# Nanobody designs against signal peptidase I

The target is signal peptidase I from Chloroflexota.

Target sequence: MLKNLFNQKINIIEKSMEPSLLNGSSIIMRKIIFFYKPKRFDIVHFKNNKKNLIKRVVGLSNETIQVRKGILIINGKRISENYISRNHIFDFPEIVIGKGELFVMGDSRKISIDSRKFGPVKTKNILSFYRF

Starting nanobody, numbered sequentially like the target: QVQLQESGGGLVQTGGSLRLSCKASGRTFSRYTMAWSRQAPGKQREFVASIPPNGDLEYYSGSVKGRFTVSRDNAKETVYLQMNDLKPEDSAVYYCAAARGSPFLGNLELYDYWGRGTQVTVSS

All structures are computed, and every change in binding reflects how a prediction model rates that variant's interface, not a measurement.

## CDR2 and the target's Ile28 strand

The first design has alanine in place of Pro52, aspartate in place of Glu58 and glycine in place of Asn107. The binder's Pro52 rests on target Tyr130, Glu58 forms a salt bridge with target Lys3 and pairs backbones with Ile28, and Asn107 touches target Pro19. Computed binding is much weaker. No reliable pose emerges, though losing proline and gaining glycine could loosen both loops.

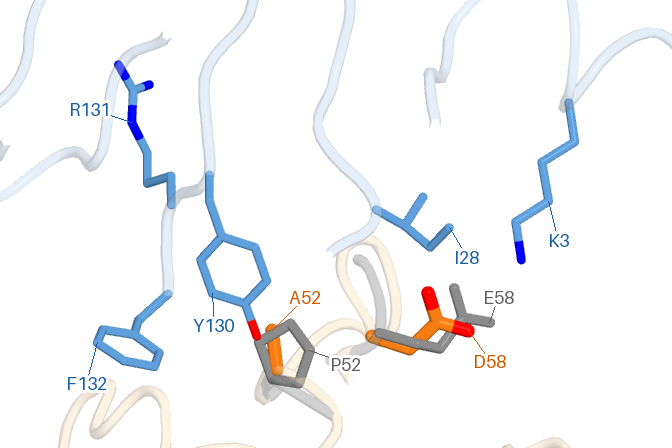
Aspartate at 58 and alanine at 52, overlaid on the earlier pose near target Lys3, Ile28 and Tyr130, with old side chains gray, new ones orange and target residues blue. Dashes in these pictures mark polar contacts in a single prediction; some don't hold up in repeat predictions, and the text doesn't count them.

Next come serine in place of Arg31, glycine in place of Pro52 and isoleucine in place of Leu105. Arg31 has no lasting contact, Pro52 meets target Tyr130, and Leu105 nestles among target Leu21, Tyr130 and Phe132. The predicted grip loosens sharply, and the placement is uncertain. Glycine may free CDR2 too much, or isoleucine's earlier branch may fit the hydrophobic patch poorly.

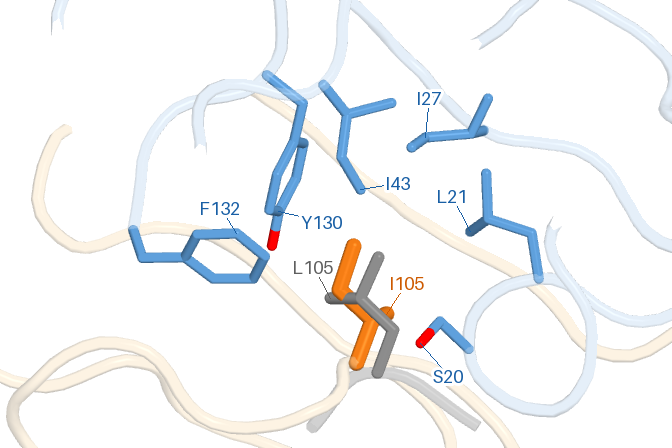
Isoleucine at 105 among target Leu21, Tyr130 and Phe132.

Another design carries valine in place of Thr33, lysine in place of Gly55 and tryptophan in place of Tyr59. Only Tyr59 consistently engages the target, lying along Leu21 and Ser25 to Ile27 and hydrogen-bonding to Ser25 and the Leu22 backbone. The predicted effect is far weaker binding. With no dependable pose, crowding by tryptophan is only one possible cause.

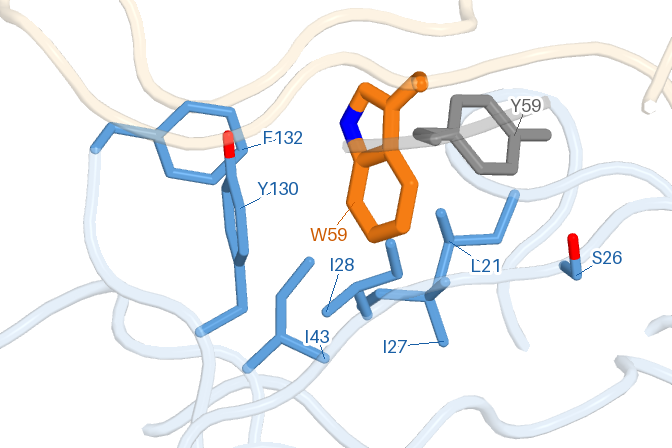
Tryptophan at 59 beside target Leu21, Ser26 and Ile27.

The starting design then receives alanine in place of Glu58, asparagine in place of Pro103 and lysine in place of Leu110. Glu58 bridges to target Lys3, Pro103 touches target Arg56, Tyr83 and Phe132, and Leu110 leans on that same tyrosine. The prediction classes this mutant as strongly affinity-enhancing, and it becomes the current lead.

Ala58 keeps the backbone bond to target Ile28, so the salt bridge appears dispensable. Asn103 meets target Phe41 and Tyr83, and Lys110 donates a hydrogen bond to the target's Asn82 backbone. These CDR3 contacts may outweigh a lost bond from binder Leu57 to target Tyr130, but no mutation can be credited alone.

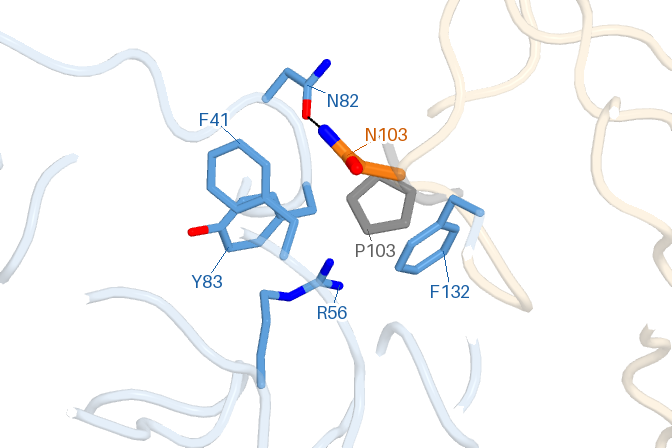
Asparagine at 103 near target Phe41, Arg56, Tyr83 and Phe132.

## Around the target's Arg30 and Tyr130

The current lead takes leucine in place of Asp56, threonine in place of Ala58 and isoleucine in place of Tyr59. Asp56 forms a salt bridge with target Arg30, while the other two line the target's Ser25 to Ile28 stretch. Much weaker binding is computed. The model cannot settle on a pose; removing the arginine's charged partner is a plausible contributor.

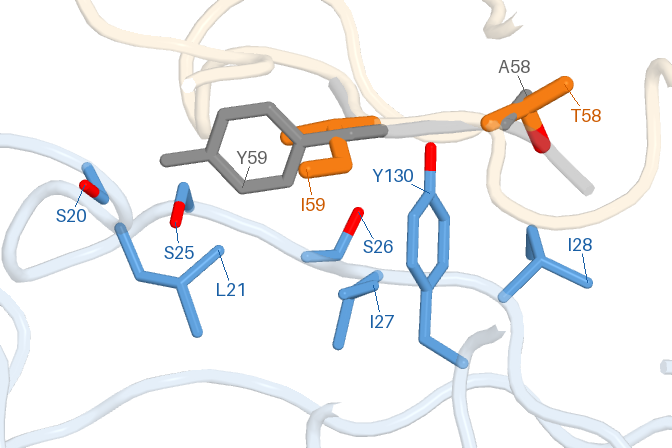
Isoleucine at 59 and threonine at 58, overlaid on the earlier pose along target Ser25 to Ile28.

The following design has glycine in place of Asp56, glutamine in place of Leu57 and tyrosine in place of Leu105. Asp56 pairs with target Arg30, and both leucines touch target Tyr130, with Leu57 also covering Ile28 and Met29. The modelled grip slackens greatly. Gln57 and Tyr105 add hydrogen bonds to target Ile28 and Tyr130 respectively, but the salt bridge and Ala58's backbone pairing vanish. The new bonds apparently cannot compensate.

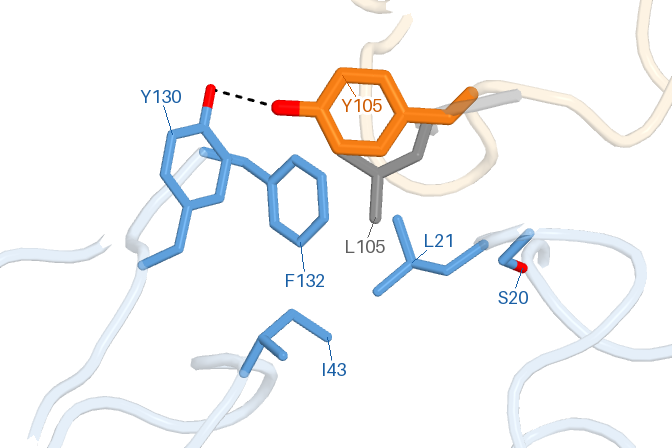
Tyrosine at 105 against target Leu21, Tyr130 and Phe132.

Phenylalanine in place of Pro53, threonine in place of Asn54 and aspartate in place of Tyr59 arrive together. Pro53 grazes target Phe132, Asn54 bonds to the target's Arg131 backbone, and Tyr59 covers target Leu21 and Ile27. Binding is expected to weaken substantially. No trustworthy pose results, but burying a carboxylate against those hydrophobic residues would be costly.

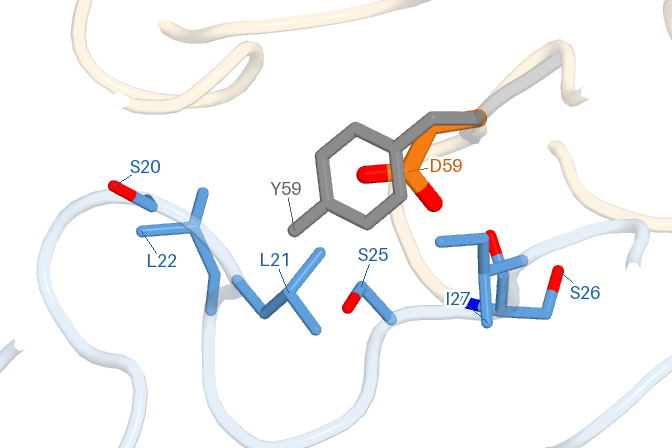
Aspartate at 59, overlaid on the earlier pose near target Leu21, Ser25 and Ile27.

## CDR3 and the target's Asn82 and Tyr83

This design has leucine in place of Ala58, tryptophan in place of Ser102 and aspartate in place of Phe104. Ala58 pairs with target Ile28, Ser102 touches target Phe132, and Phe104 lies over target Asn82 and Tyr83. It is predicted to be affinity-reducing. Leu58 adds contact with Ile28 and Trp102 reaches target Phe41 and Tyr83, but Asp104 only brushes Phe132 and binder Asn103 loses Phe41. Tryptophan may simply displace its neighbours' contacts.

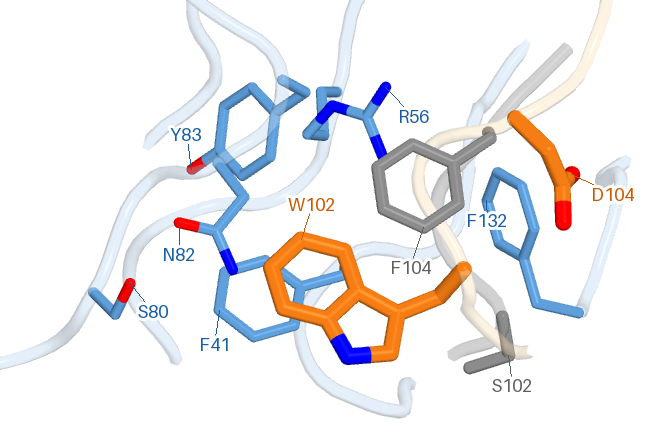
Tryptophan at 102 and aspartate at 104 near target Phe41, Asn82, Tyr83 and Phe132.

Next are isoleucine in place of Pro52, threonine in place of Ser102 and arginine in place of Lys110. Pro52 touches target Tyr130 and Phe132, Ser102 shares Phe132, and Lys110 bonds to the target's Asn82 backbone. The computed result is far weaker binding. Thr102 and Arg110 preserve their contacts, while Ile52 loses Phe132 and Asn103 loses target Phe41. Such modest changes hardly explain the drop, although proline may matter for loop shape.

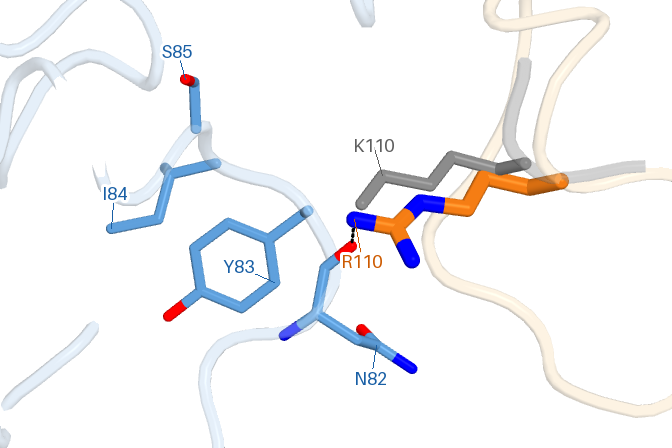
Arginine at 110 beside target Asn82 and Tyr83.

## The CDR2 turn and the target's Ser20 to Ile27 stretch

The binder is altered only by serine in place of Asn54, which hydrogen-bonds to the target's Arg131 backbone. Its predicted grip tightens, and this design becomes the current lead. Ser54 makes only glancing contact with target Arg30, and binder Ala58 takes over side-chain contact with target Ile28 from Leu57. The gain belongs to this mutation, perhaps because a smaller residue lets CDR2 settle better.

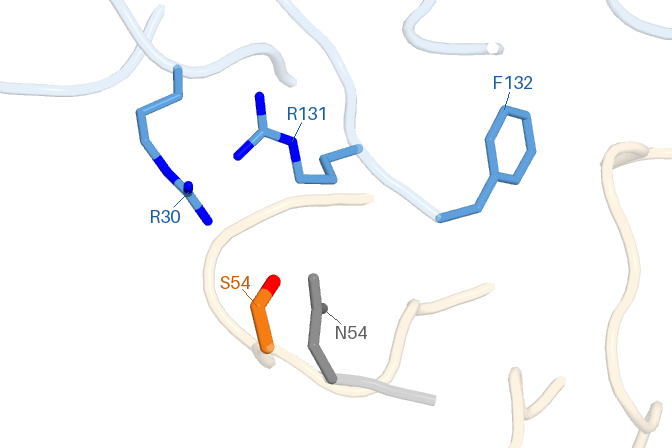
Serine at 54 near target Arg30, Arg131 and Phe132.

Onto that lead go valine in place of Tyr59, histidine in place of Phe104 and alanine in place of Gly106. Tyr59 bonds to target Leu22 and Ser25, Phe104 skims target Ser20, Asn82 and Phe132, and Gly106 pairs backbones with Ser20. The predicted effect is stronger binding, and all three are carried forward in the current lead.

Val59 gives up the hydrogen bonds and sits against target Leu21, Ile27 and Tyr130. His104 meets target Phe132, and Ala106 keeps its backbone bond while adding contact with target Leu22. Binder Ser102 takes over target Phe41 and the Arg56 hydrogen bond from Asn103. Closer hydrophobic fit may explain the shared gain.

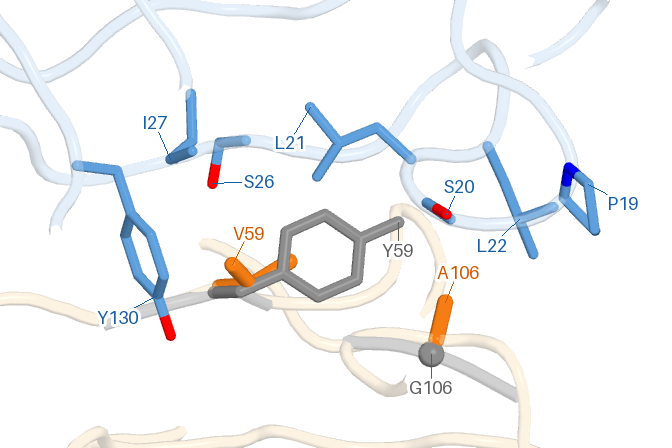
Valine at 59 and alanine at 106 near target Ser20, Leu21, Leu22, Ile27 and Tyr130.

The next design has leucine in place of Ala58, tyrosine in place of Val59 and glycine in place of Ala106. These binder positions touch target Ile28, the Leu21 patch and Leu22, respectively. The mutant is classed as affinity-reducing in the prediction. Tyr59 recovers its hydrogen bonds but leaves target Tyr130, and Gly106 loses Leu22, which binder Phe47 now touches. This fits a preference for valine and alanine, though Leu58 could also be responsible.

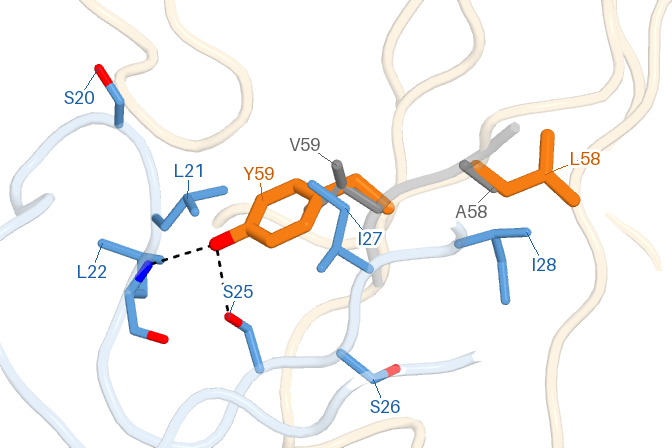
Tyrosine at 59 and leucine at 58 along target Leu21 and Ser25 to Ile28.

## The target's aromatic cluster

Phenylalanine in place of Leu57 accompanies aspartate in place of Asn103 and tryptophan in place of Lys110. Leu57 contacts target Met29, Arg30 and Tyr130, Asn103 lies on target Asn82 and Tyr83, and Lys110 bonds to that asparagine's backbone. Computed binding falls steeply. No credible pose is found, so added bulk and loss of lysine's flexible donor remain conjectures.

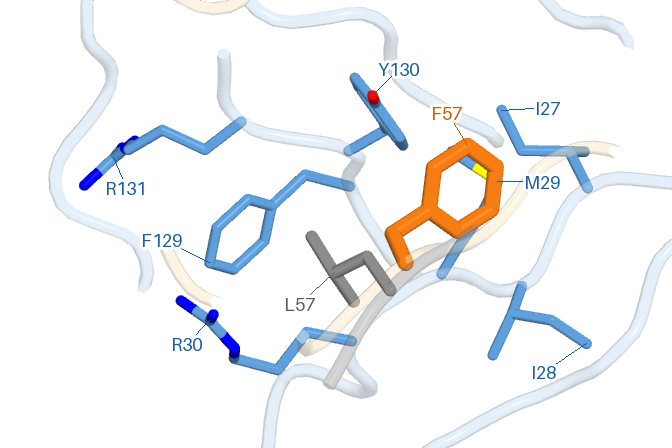
Phenylalanine at 57, overlaid on the earlier pose near target Met29, Arg30 and Tyr130.

The current lead then receives glutamate in place of Ser54, tryptophan in place of Ala58 and phenylalanine in place of Ser102. Here Ser54 hydrogen-bonds to target Arg30, Ala58 meets target Ile28, and Ser102 touches target Phe41 and Phe132 while bonding to Arg56. The predicted hold becomes much looser. Glu54 finds no stable partner, Trp58 reaches nothing new, and Phe102 trades Arg56 and Phe132 for target Asn82 and Tyr83. Larger residues seem to sacrifice well-placed hydrogen bonds.

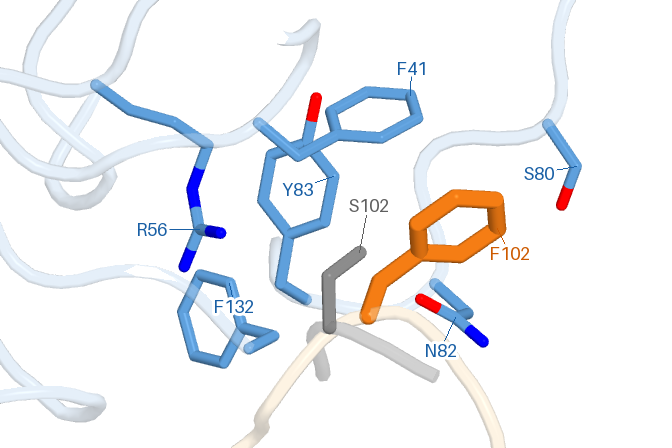
Phenylalanine at 102 among target Phe41, Arg56, Asn82 and Tyr83.

Another design has histidine in place of Ser50, aspartate in place of Ser102 and tyrosine in place of Asn103. Ser50 grazes target Tyr130, Ser102 engages target Phe41, Arg56 and Phe132, and Asn103 meets target Asn82 and Tyr83. Binding is expected to be about the same, so the current lead stays. His50 bonds to Tyr130 and Asp102 to Asn82, while Tyr103 takes over Ser102's former partners. The neighbouring CDR3 positions appear able to exchange roles.

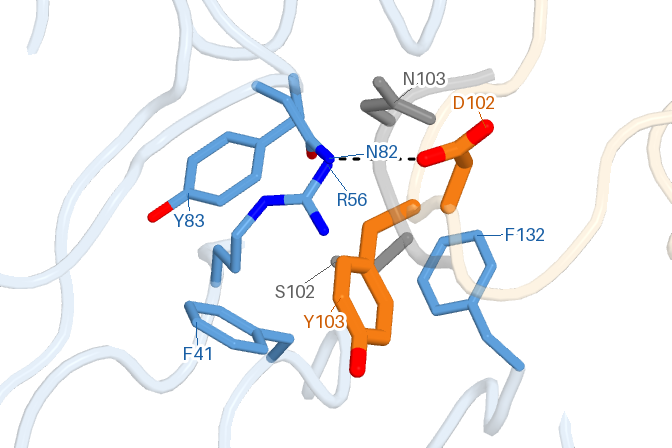
Tyrosine at 103 and aspartate at 102 near target Phe41, Arg56, Asn82 and Phe132.

## The target's Met29 and Arg30

Lysine in place of Pro53 comes with phenylalanine in place of Leu57 and tyrosine in place of Ala58. Pro53 brushes target Phe132, Leu57 spans target Met29, Arg30 and Tyr130, and Ala58 adjoins target Ile28. The prediction marks this mutant as strongly affinity-reducing. Lys53 has no consistent contact, Tyr58 stays on Ile28, and Phe57 leaves Met29 and adds target Phe129 and Arg131. Binder Asp56 and Ser102 lose backbone bonds to target Asn7 and Arg56 respectively, suggesting that the interface shifts.

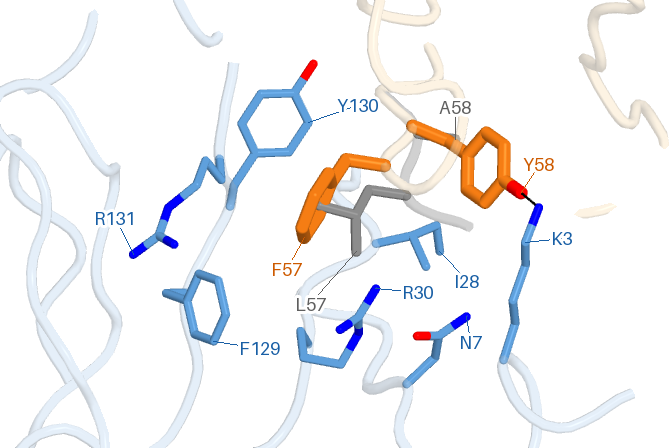
Phenylalanine at 57 and tyrosine at 58 near target Ile28, Arg30 and Phe129 to Arg131.

The next mutations are methionine in place of Leu57, threonine in place of Asn103 and methionine in place of Asn107. Leu57 sits by target Met29, Asn103 by target Asn82 and Tyr83, and Asn107 by target Pro19. Weaker binding is computed. Met57 extends to target Ile28 and Arg131, and Met107 retains Pro19, but Thr103 touches only target Phe132. Binder Ser102 loses target Phe41 and Arg56, so a disturbed CDR3 may outweigh methionine's reach.

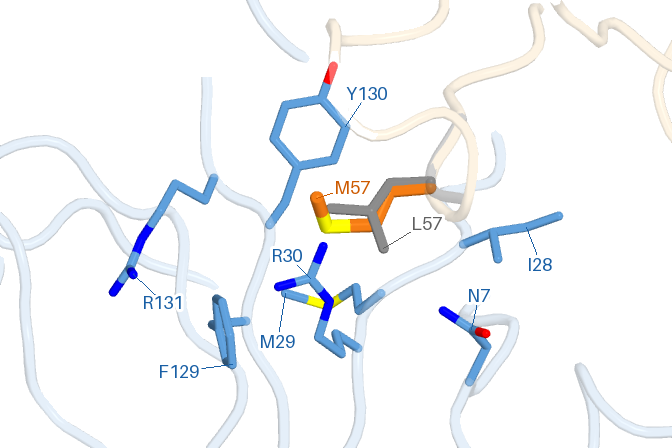
Methionine at 57 between target Ile28 to Arg30 and Phe129 to Arg131.

The binder is also tried with asparagine in place of Asp56, glutamate in place of Val59 and aspartate in place of Lys110. Asp56 engages target Asn7 and Arg30, Val59 fills the target's Leu21 patch, and Lys110 bonds to the target's Asn82 backbone. Its modelled grip weakens drastically, leaving no convincing pose. Each mutation could hurt, by removing a salt bridge, burying a charge or losing a donor.

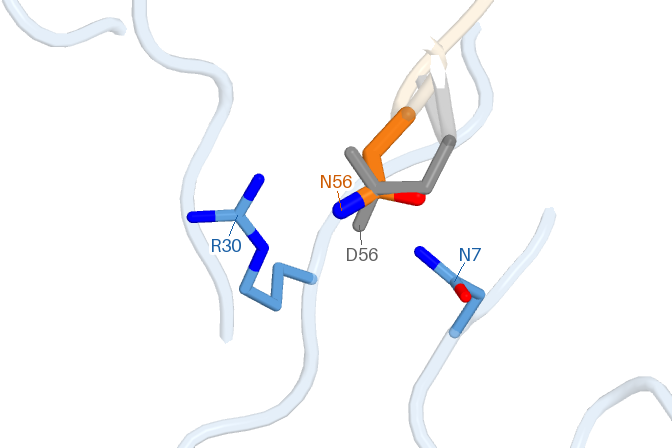
Asparagine at 56, overlaid on the earlier pose beside target Asn7 and Arg30.

## What the target wants

The best design carries Ser54, Ala58, Val59, Asn103, His104, Ala106 and Lys110. It has a confidently modelled interface and is predicted to bind far better than the starting nanobody.

Final sequence: QVQLQESGGGLVQTGGSLRLSCKASGRTFSRYTMAWSRQAPGKQREFVASIPPSGDLAVYSGSVKGRFTVSRDNAKETVYLQMNDLKPEDSAVYYCAAARGSNHLANLEKYDYWGRGTQVTVSS

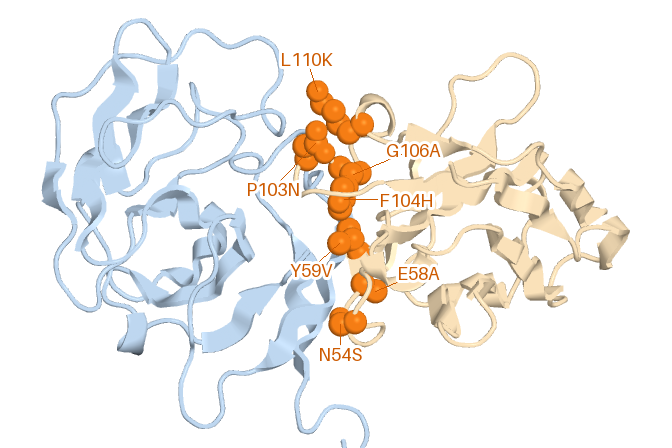
The whole final complex, with the target pale blue, the binder pale orange and side chains that differ from the start as orange spheres.

Only serine at 54 is tested alone, so the other preferences are inferred from combinations. The predictions favor backbone pairing from binder positions 58, 60 and 106 to target Ile28, Ser26 and Ser20, respectively, with alanine at 58 and 106. Around target Tyr130, they favor compact hydrophobic residues on the binder: Pro52, Leu57, Val59 and Leu105.

Target Arg30 is best served by binder Asp56 and a small Ser54, and the target's Asn82 backbone by a flexible donor such as Lys110. Binder positions 102 to 104 cover target Phe41, Tyr83 and Phe132 with serine, asparagine and histidine, although 102 and 103 tolerate some exchange.

The predictions argue against replacing binder Pro52, Asp56 or Leu105, placing an acid at 59 or 110, or putting aromatic bulk at 57, 58 or 102. On this surface they favor small side chains that preserve backbone hydrogen bonds over large ones that merely reach further.